# Mutating an antibody Fv against the mono-oxygenase YdhR

The target was YdhR, a small bacterial mono-oxygenase. The site addressed by the binder, an antibody Fv, spanned helices, neighbouring loops and a few strand residues. All structures and binding effects here were computed, and none was tested experimentally.

Target sequence: MSSLKKVFVYTELQFSVPFEDVPWKKINEGIKKQEGFVRKTWLSGLNSGTVGGLYEFNSLESAQKFAWDYFPNEPRAFGVSFQTKLFDGEIVEAASRDMNSPHYD

Starting Fv: VH: EVQLVQSGAEVKKPGASVKVSCKASGYTITDYVMHWVRQAPGQGLEWIGYIFPFEGKATYRRKFQGRVTMTADTSTSTVYMELSSLRSEDTAVYYCARTKGFTQSLGYWGQGTLVTVSS VL: DVQVTQSPSSLSASVGDRVTITCRSSQSIKSFFSVDLLSWYLHKPGKAPQLLIYEADTRASGVPDRFSGSGSGTDFTLTISSLQPEDFATYYCQQFENQTLTFGQGTKVEIK

Binder residues carry H: for the heavy chain or L: for the light chain, and residues without a prefix belong to the target. Numbering runs sequentially along each chain and follows no antibody scheme. Each trial was made from, and compared with, the incumbent, meaning the best design up to that point.

## The light chain against the helices

Trial 1 made L:V35A in CDR-L1, where the valine had rested against the target's Lys26. In this variant, the predicted interaction with the target was weakened, and the starting design stayed. The complex could not be modelled reliably, so the alanine's contacts were unknown. Plausibly, a lone methyl group was too short to cover the hydrocarbon stem of the lysine.

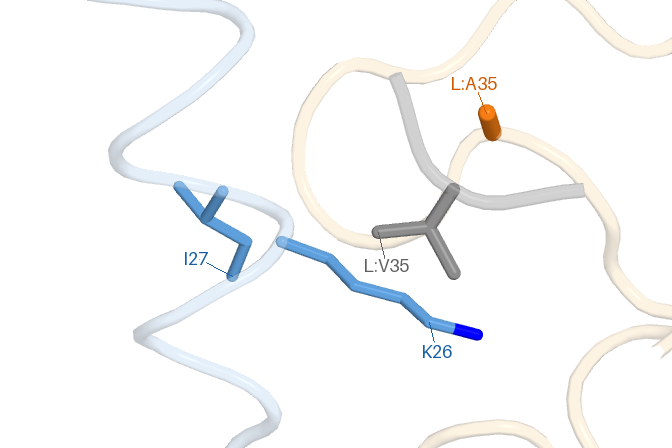
L:V35A beside Lys26 and Ile27, with the old side chain in gray, the new one in orange and target residues in blue. Throughout, dashed lines are the polar contacts of just the one model drawn; the text follows the consensus of the predictions, so the two can differ.

Trial 2 made L:D57I in CDR-L2, replacing an aspartate that formed a salt bridge with Lys26. Once it was introduced, the modelled interaction weakened, and the mutation was dropped. No dependable structure emerged, but isoleucine cannot pair with a positive charge, so losing the salt bridge was the likely cost.

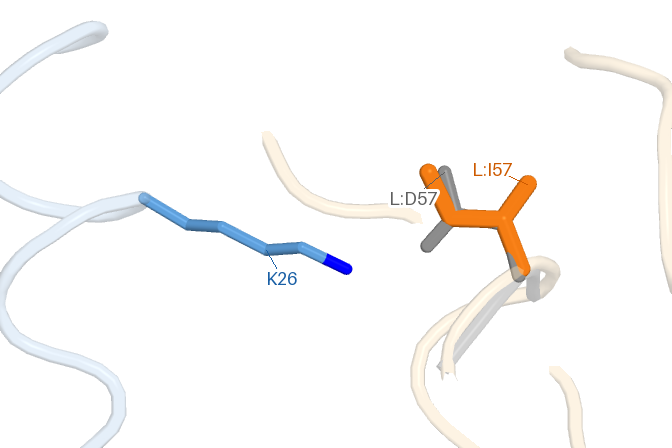
L:D57I near Lys26, with the variant superimposed on the earlier design's pose.

Trial 3 combined L:F33M/L:V35D. The phenylalanine had lain against Ile27, Tyr70, Phe71 and Glu74, and the valine against Lys26. The pair was expected to lower affinity for the target and was not kept. Its binding geometry was uncertain. Giving up an aromatic ring or putting a charge where valine had packed could each have hurt, and an acid near a lysine does not guarantee a salt bridge.

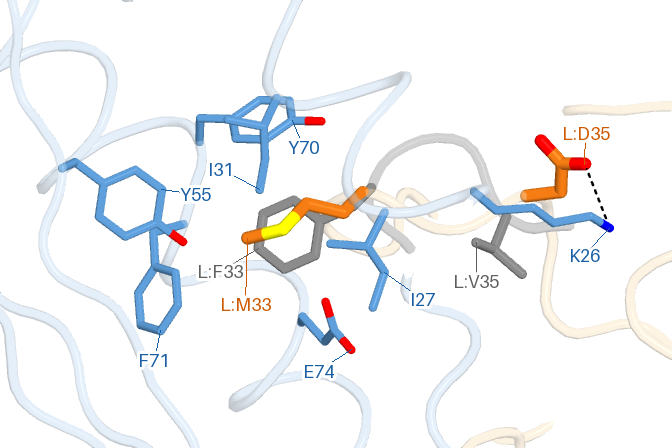
L:F33M/L:V35D with target residues including Lys26, Ile27, Tyr70, Phe71 and Glu74.

Trial 4 made L:S31F at a CDR-L1 serine that had no consistent contact with the target. The variant showed better predicted binding and became the incumbent. The new ring lay against Glu74 and Phe78, probably covering surface that serine was too small to reach. Its neighbours shifted too: L:Phe32 picked up Phe71, L:Phe33 left Ile27 and Phe71 and reached Gln34, and L:Ser34 hydrogen-bonded to the backbone of Lys26. Some of the benefit may have come from this reseating of the loop.

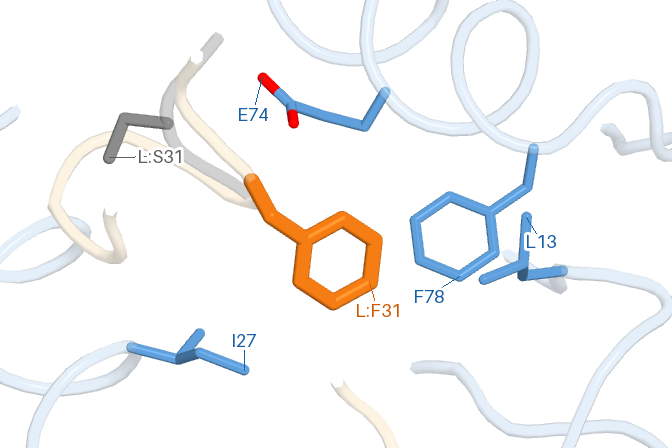
L:S31F among Leu13, Ile27, Glu74 and Phe78, with the old binder superimposed on the new pose.

Trial 5 paired H:K57Q/L:F33L. The CDR-H2 lysine had only grazed Gly79, while L:Phe33 now sat against Gln34, Phe66 and Tyr70. The prediction marked the pair as affinity-reducing, so the incumbent stood. H:Gln57 hydrogen-bonded to the backbone of Gly79, but L:Leu33 retained only Tyr70. Elsewhere, H:Phe102 gained Ile27 and L:Phe32 gained Tyr70, while L:Leu37 lost Phe78. The leucine's shorter reach may have outweighed the gains, although neither mutation was tried alone.

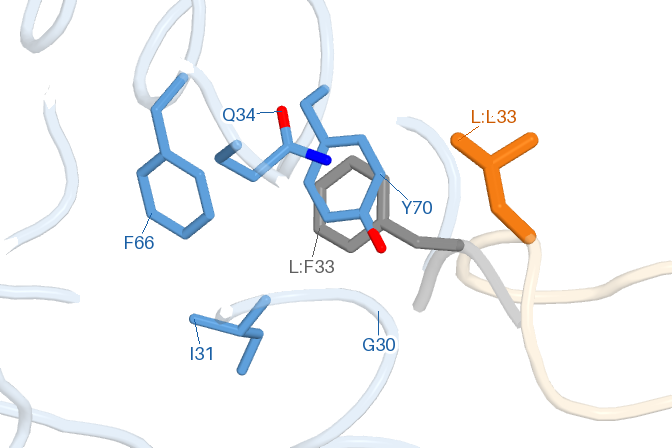
L:F33L with Gly30, Ile31, Gln34, Phe66 and Tyr70.

Trial 6 made L:F33P/L:D57S, replacing that same ring along with the aspartate paired to Lys26. Put simply, the binder was predicted to stick far less tightly, and both mutations were discarded. The model gave no trustworthy placement. Proline restricts the backbone and may have distorted CDR-L1, while serine lacks the charge for a salt bridge, so either could have contributed.

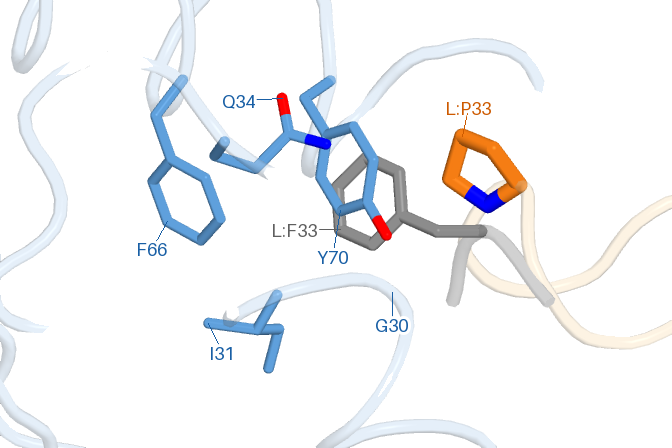
L:F33P beside Gly30, Ile31, Gln34, Phe66 and Tyr70.

## Around Asp21 and Phe78

Trial 7 combined H:Y32I/L:L37Y. The CDR-H1 tyrosine had contacted Val17, Pro18 and Asp21, with a hydrogen bond to Asp21, and the leucine had touched Phe78. In this variant, the computed interaction was greatly weakened, and the incumbent remained. No contacts could be assigned with confidence. Isoleucine cannot supply the tyrosine's hydrogen bond, and the larger L:Tyr37 may have crowded Phe78.

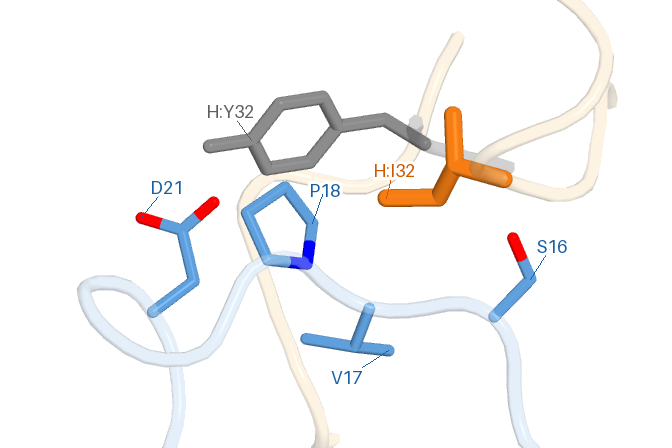
H:Y32I alongside Ser16, Val17, Pro18 and Asp21.

Trial 8 made H:Q104I in CDR-H3, where glutamine had only brushed Phe15 and Phe78. With isoleucine in place, the predicted interaction weakened sharply, and the mutation was rejected. The variant had no reliable pose, and the glutamine's faint contacts did not explain so large a loss. One possibility is that a beta-branched side chain disturbed the shape of the loop.

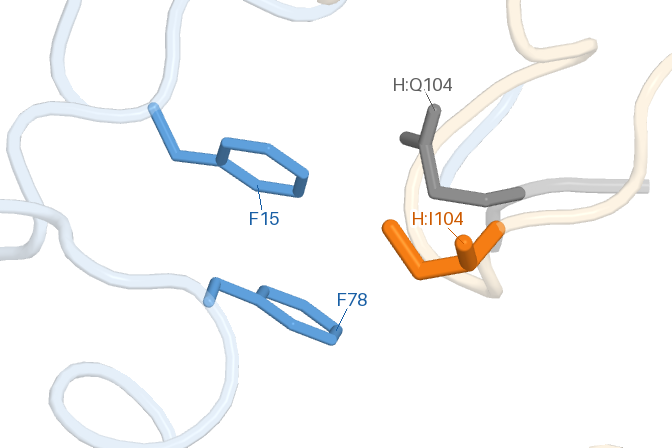
H:Q104I near Phe15 and Phe78.

Trial 9 made L:F31N, exchanging the ring that lay against Glu74 and Phe78 for a small amide. The variant showed much poorer predicted binding, so L:Phe31 stayed. The asparagine's contacts could not be established. Still, both serine and asparagine fared worse than phenylalanine here, which suggested a preference for a large nonpolar side chain.

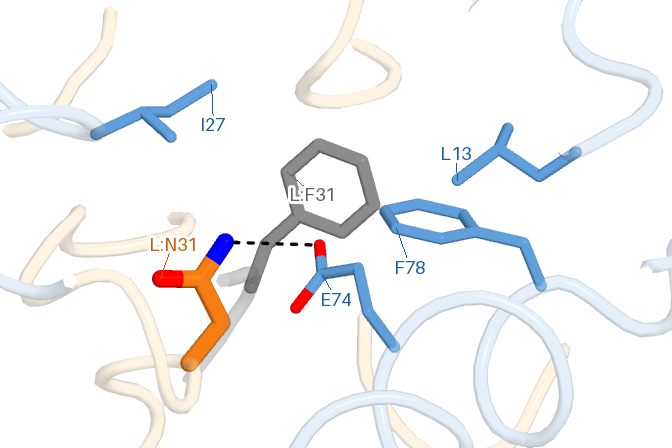
L:F31N with Leu13, Ile27, Glu74 and Phe78.

Trial 10 paired H:K100S/L:F32I. The lysine had made marginal contact with Asp21. The phenylalanine had nestled against Ile27, Phe71 and Glu74, with a backbone hydrogen bond to Glu74. The computed verdict was affinity-reducing, and the pair was set aside. H:Ser100 stayed at the fringe of Asp21, and L:Ile32 touched Tyr70 and Phe71. L:Phe33 moved from Gln34 toward Ile27 and Glu74, L:Phe31 lost Phe78, and H:Phe102 lost Val22. The CDR-L1 rings may work as a unit, though removing a positive charge near Asp21 could also have mattered.

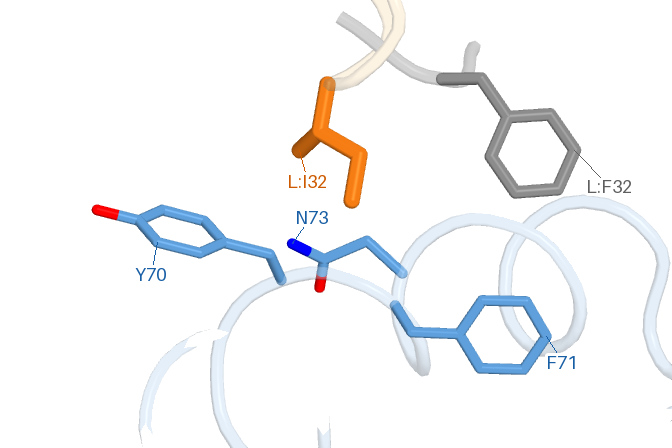
L:F32I near Tyr70, Phe71 and Asn73, with the old binder superimposed on the new pose.

## The heavy chain along the loop from Gln14 to Pro23

Trial 11 made H:D31W/H:Y32H. The aspartate had leaned on Pro18, and the tyrosine had covered Val17 and Pro18 while hydrogen-bonding to Asp21. The pair was classed as affinity-reducing in the prediction and was not carried forward. H:Trp31 lay against Ser16, while H:His32 only skimmed Ser16 and Val17. Hydrogen bonds appeared from H:Glu55 to Ser81 and from L:Gln99 to the Arg76 backbone, and the one from L:Thr58 to Lys26 disappeared. Letting go of Pro18 and Asp21 was a likely cause, consistent with trial 7.

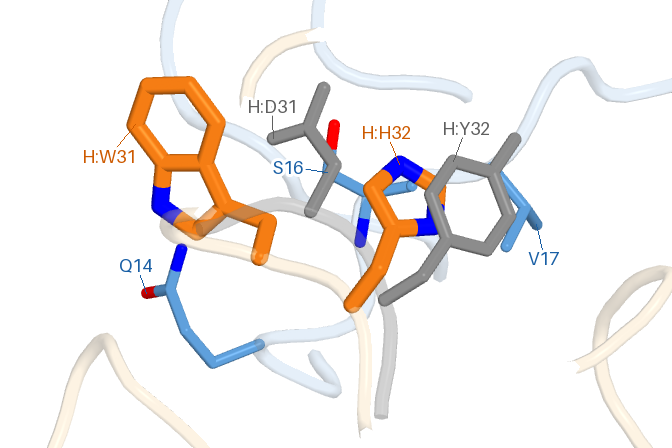
H:D31W/H:Y32H beside Gln14, Ser16 and Val17, with the old binder superimposed on the new pose.

Trial 12 combined H:V33W/H:F102M. The CDR-H1 valine had touched Phe15. The CDR-H3 phenylalanine had reached Leu13, Phe15, Val17, Val22, Pro23 and Val51, with a main-chain hydrogen bond to the Asp21 backbone. In plain terms, the binder was predicted to stick far more tightly, and this variant became the incumbent.

H:Trp33 lay against Phe15, and H:Met102 kept the ring's contacts apart from Leu13 and Val51. L:Phe31 also reached Phe15, the H:Thr30 backbone bonded to Ser16, and L:Gln99 bonded to the Arg76 backbone, while L:Thr58 lost its bond to Lys26. Perhaps the broad indole and the flexible methionine together let the heavy chain settle better, but their separate shares were unknown.

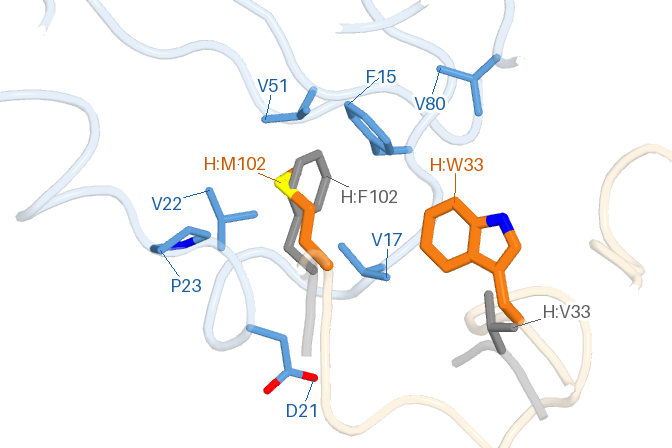
H:V33W/H:F102M with Phe15, Val17, Asp21, Val22, Pro23, Val51 and Val80.

## The flanks of the site

Trial 13 made L:N98D in CDR-L3, where asparagine had scarcely reached Ala77. In this variant, the modelled interaction was essentially preserved, and the incumbent was retained. The aspartate made only glancing contact with Arg76 and Ala77, and H:Tyr32 gained packing against Asp21. No salt bridge to Arg76 appeared, so the position was probably too peripheral for the charge to matter.

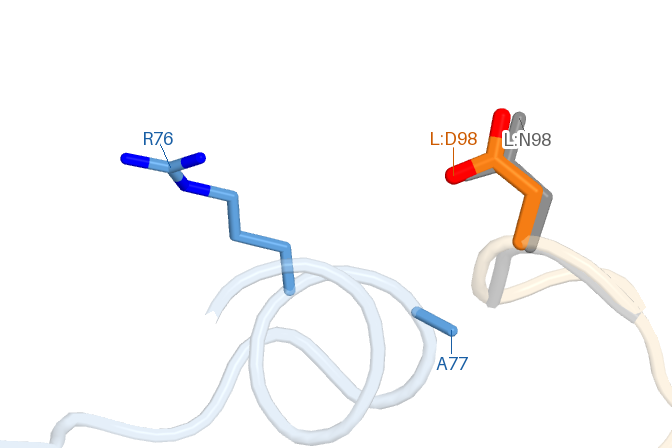
L:N98D next to Arg76 and Ala77.

Trial 14 paired L:F33Y/L:E55W. The phenylalanine had fitted against Gly30, Gln34, Phe66 and Tyr70. The glutamate had touched Pro23 and held Lys26 through a salt bridge and a backbone hydrogen bond. Once both mutations were introduced, the predicted interaction weakened severely, and neither was kept. L:Tyr33 retained only Tyr70, and L:Trp55 lay on Val22 and Pro23 without engaging Lys26. H:Trp33 gained Phe78, but H:Phe54 lost Gly49, H:Thr103 lost Pro23, and L:Phe32 lost its bond to Glu74. The missing charge pair and a poorly accommodated hydroxyl were both plausible causes.

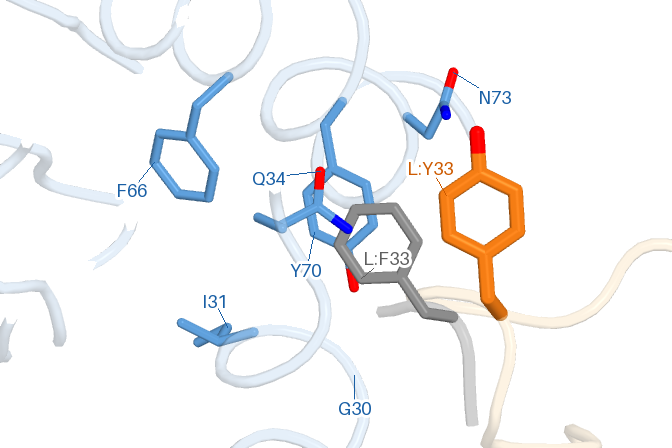
L:F33Y with Gly30, Ile31, Gln34, Phe66, Tyr70 and Asn73.

Trial 15 made H:F52Y/H:E55L in CDR-H2. The phenylalanine had rested on Val80, and the glutamate had hydrogen-bonded to Ser81. The pair was expected to raise affinity, and the variant became the incumbent. H:Tyr52 kept Val80 and added hydrogen bonds to the backbones of Gln14 and Ser16 and to the Ser16 side chain. H:Leu55 joined it against Val80. Elsewhere, H:Tyr32 packed against Asp21, L:Thr58 regained its bond to Lys26, and L:Leu37 lost Phe78. A hydroxyl with ready partners and extra nonpolar cover for Val80 could each have helped.

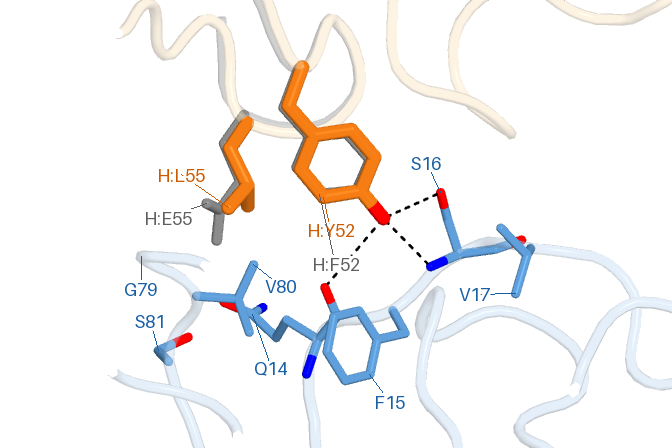
H:F52Y/H:E55L with target residues including Gln14, Ser16, Val80 and Ser81.

## The interface as a whole

The best design carried H:V33W/H:F52Y/H:E55L/H:F102M/L:S31F, and its predicted binding was far better than that of the starting Fv.

Best design: VH: EVQLVQSGAEVKKPGASVKVSCKASGYTITDYWMHWVRQAPGQGLEWIGYIYPFLGKATYRRKFQGRVTMTADTSTSTVYMELSSLRSEDTAVYYCARTKGMTQSLGYWGQGTLVTVSS VL: DVQVTQSPSSLSASVGDRVTITCRSSQSIKFFFSVDLLSWYLHKPGKAPQLLIYEADTRASGVPDRFSGSGSGTDFTLTISSLQPEDFATYYCQQFENQTLTFGQGTKVEIK

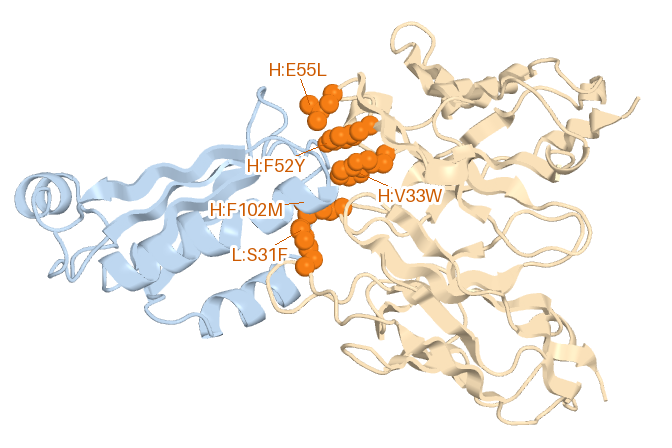
The whole final complex, with the target in pale blue, the binder in pale orange and side chains that differ from the start as orange spheres.

Against the helices, the predictions favored phenylalanine at L:31, L:32 and L:33, covering the surface around Ile27, Tyr70, Phe71 and Phe78. The evidence was cleanest for L:Phe31, since the other rings were only changed alongside a second mutation. Lys26 was best served by packing from L:Val35 and negative charge from L:Asp57 and probably L:Glu55.

Along the loop from Gln14 to Pro23, the predictions favored keeping H:Tyr32 for Asp21 and pairing a bulky H:Trp33 with a flexible H:Met102 around Phe15. They also favored H:Tyr52 together with H:Leu55, which combined hydrogen bonds to that loop with nonpolar contact on Val80.

The changes to avoid, by the same predictions, were removing the acids around Lys26, shrinking L:Val35, replacing the CDR-L1 phenylalanines, and putting isoleucine in place of H:Gln104, however little that glutamine appeared to touch.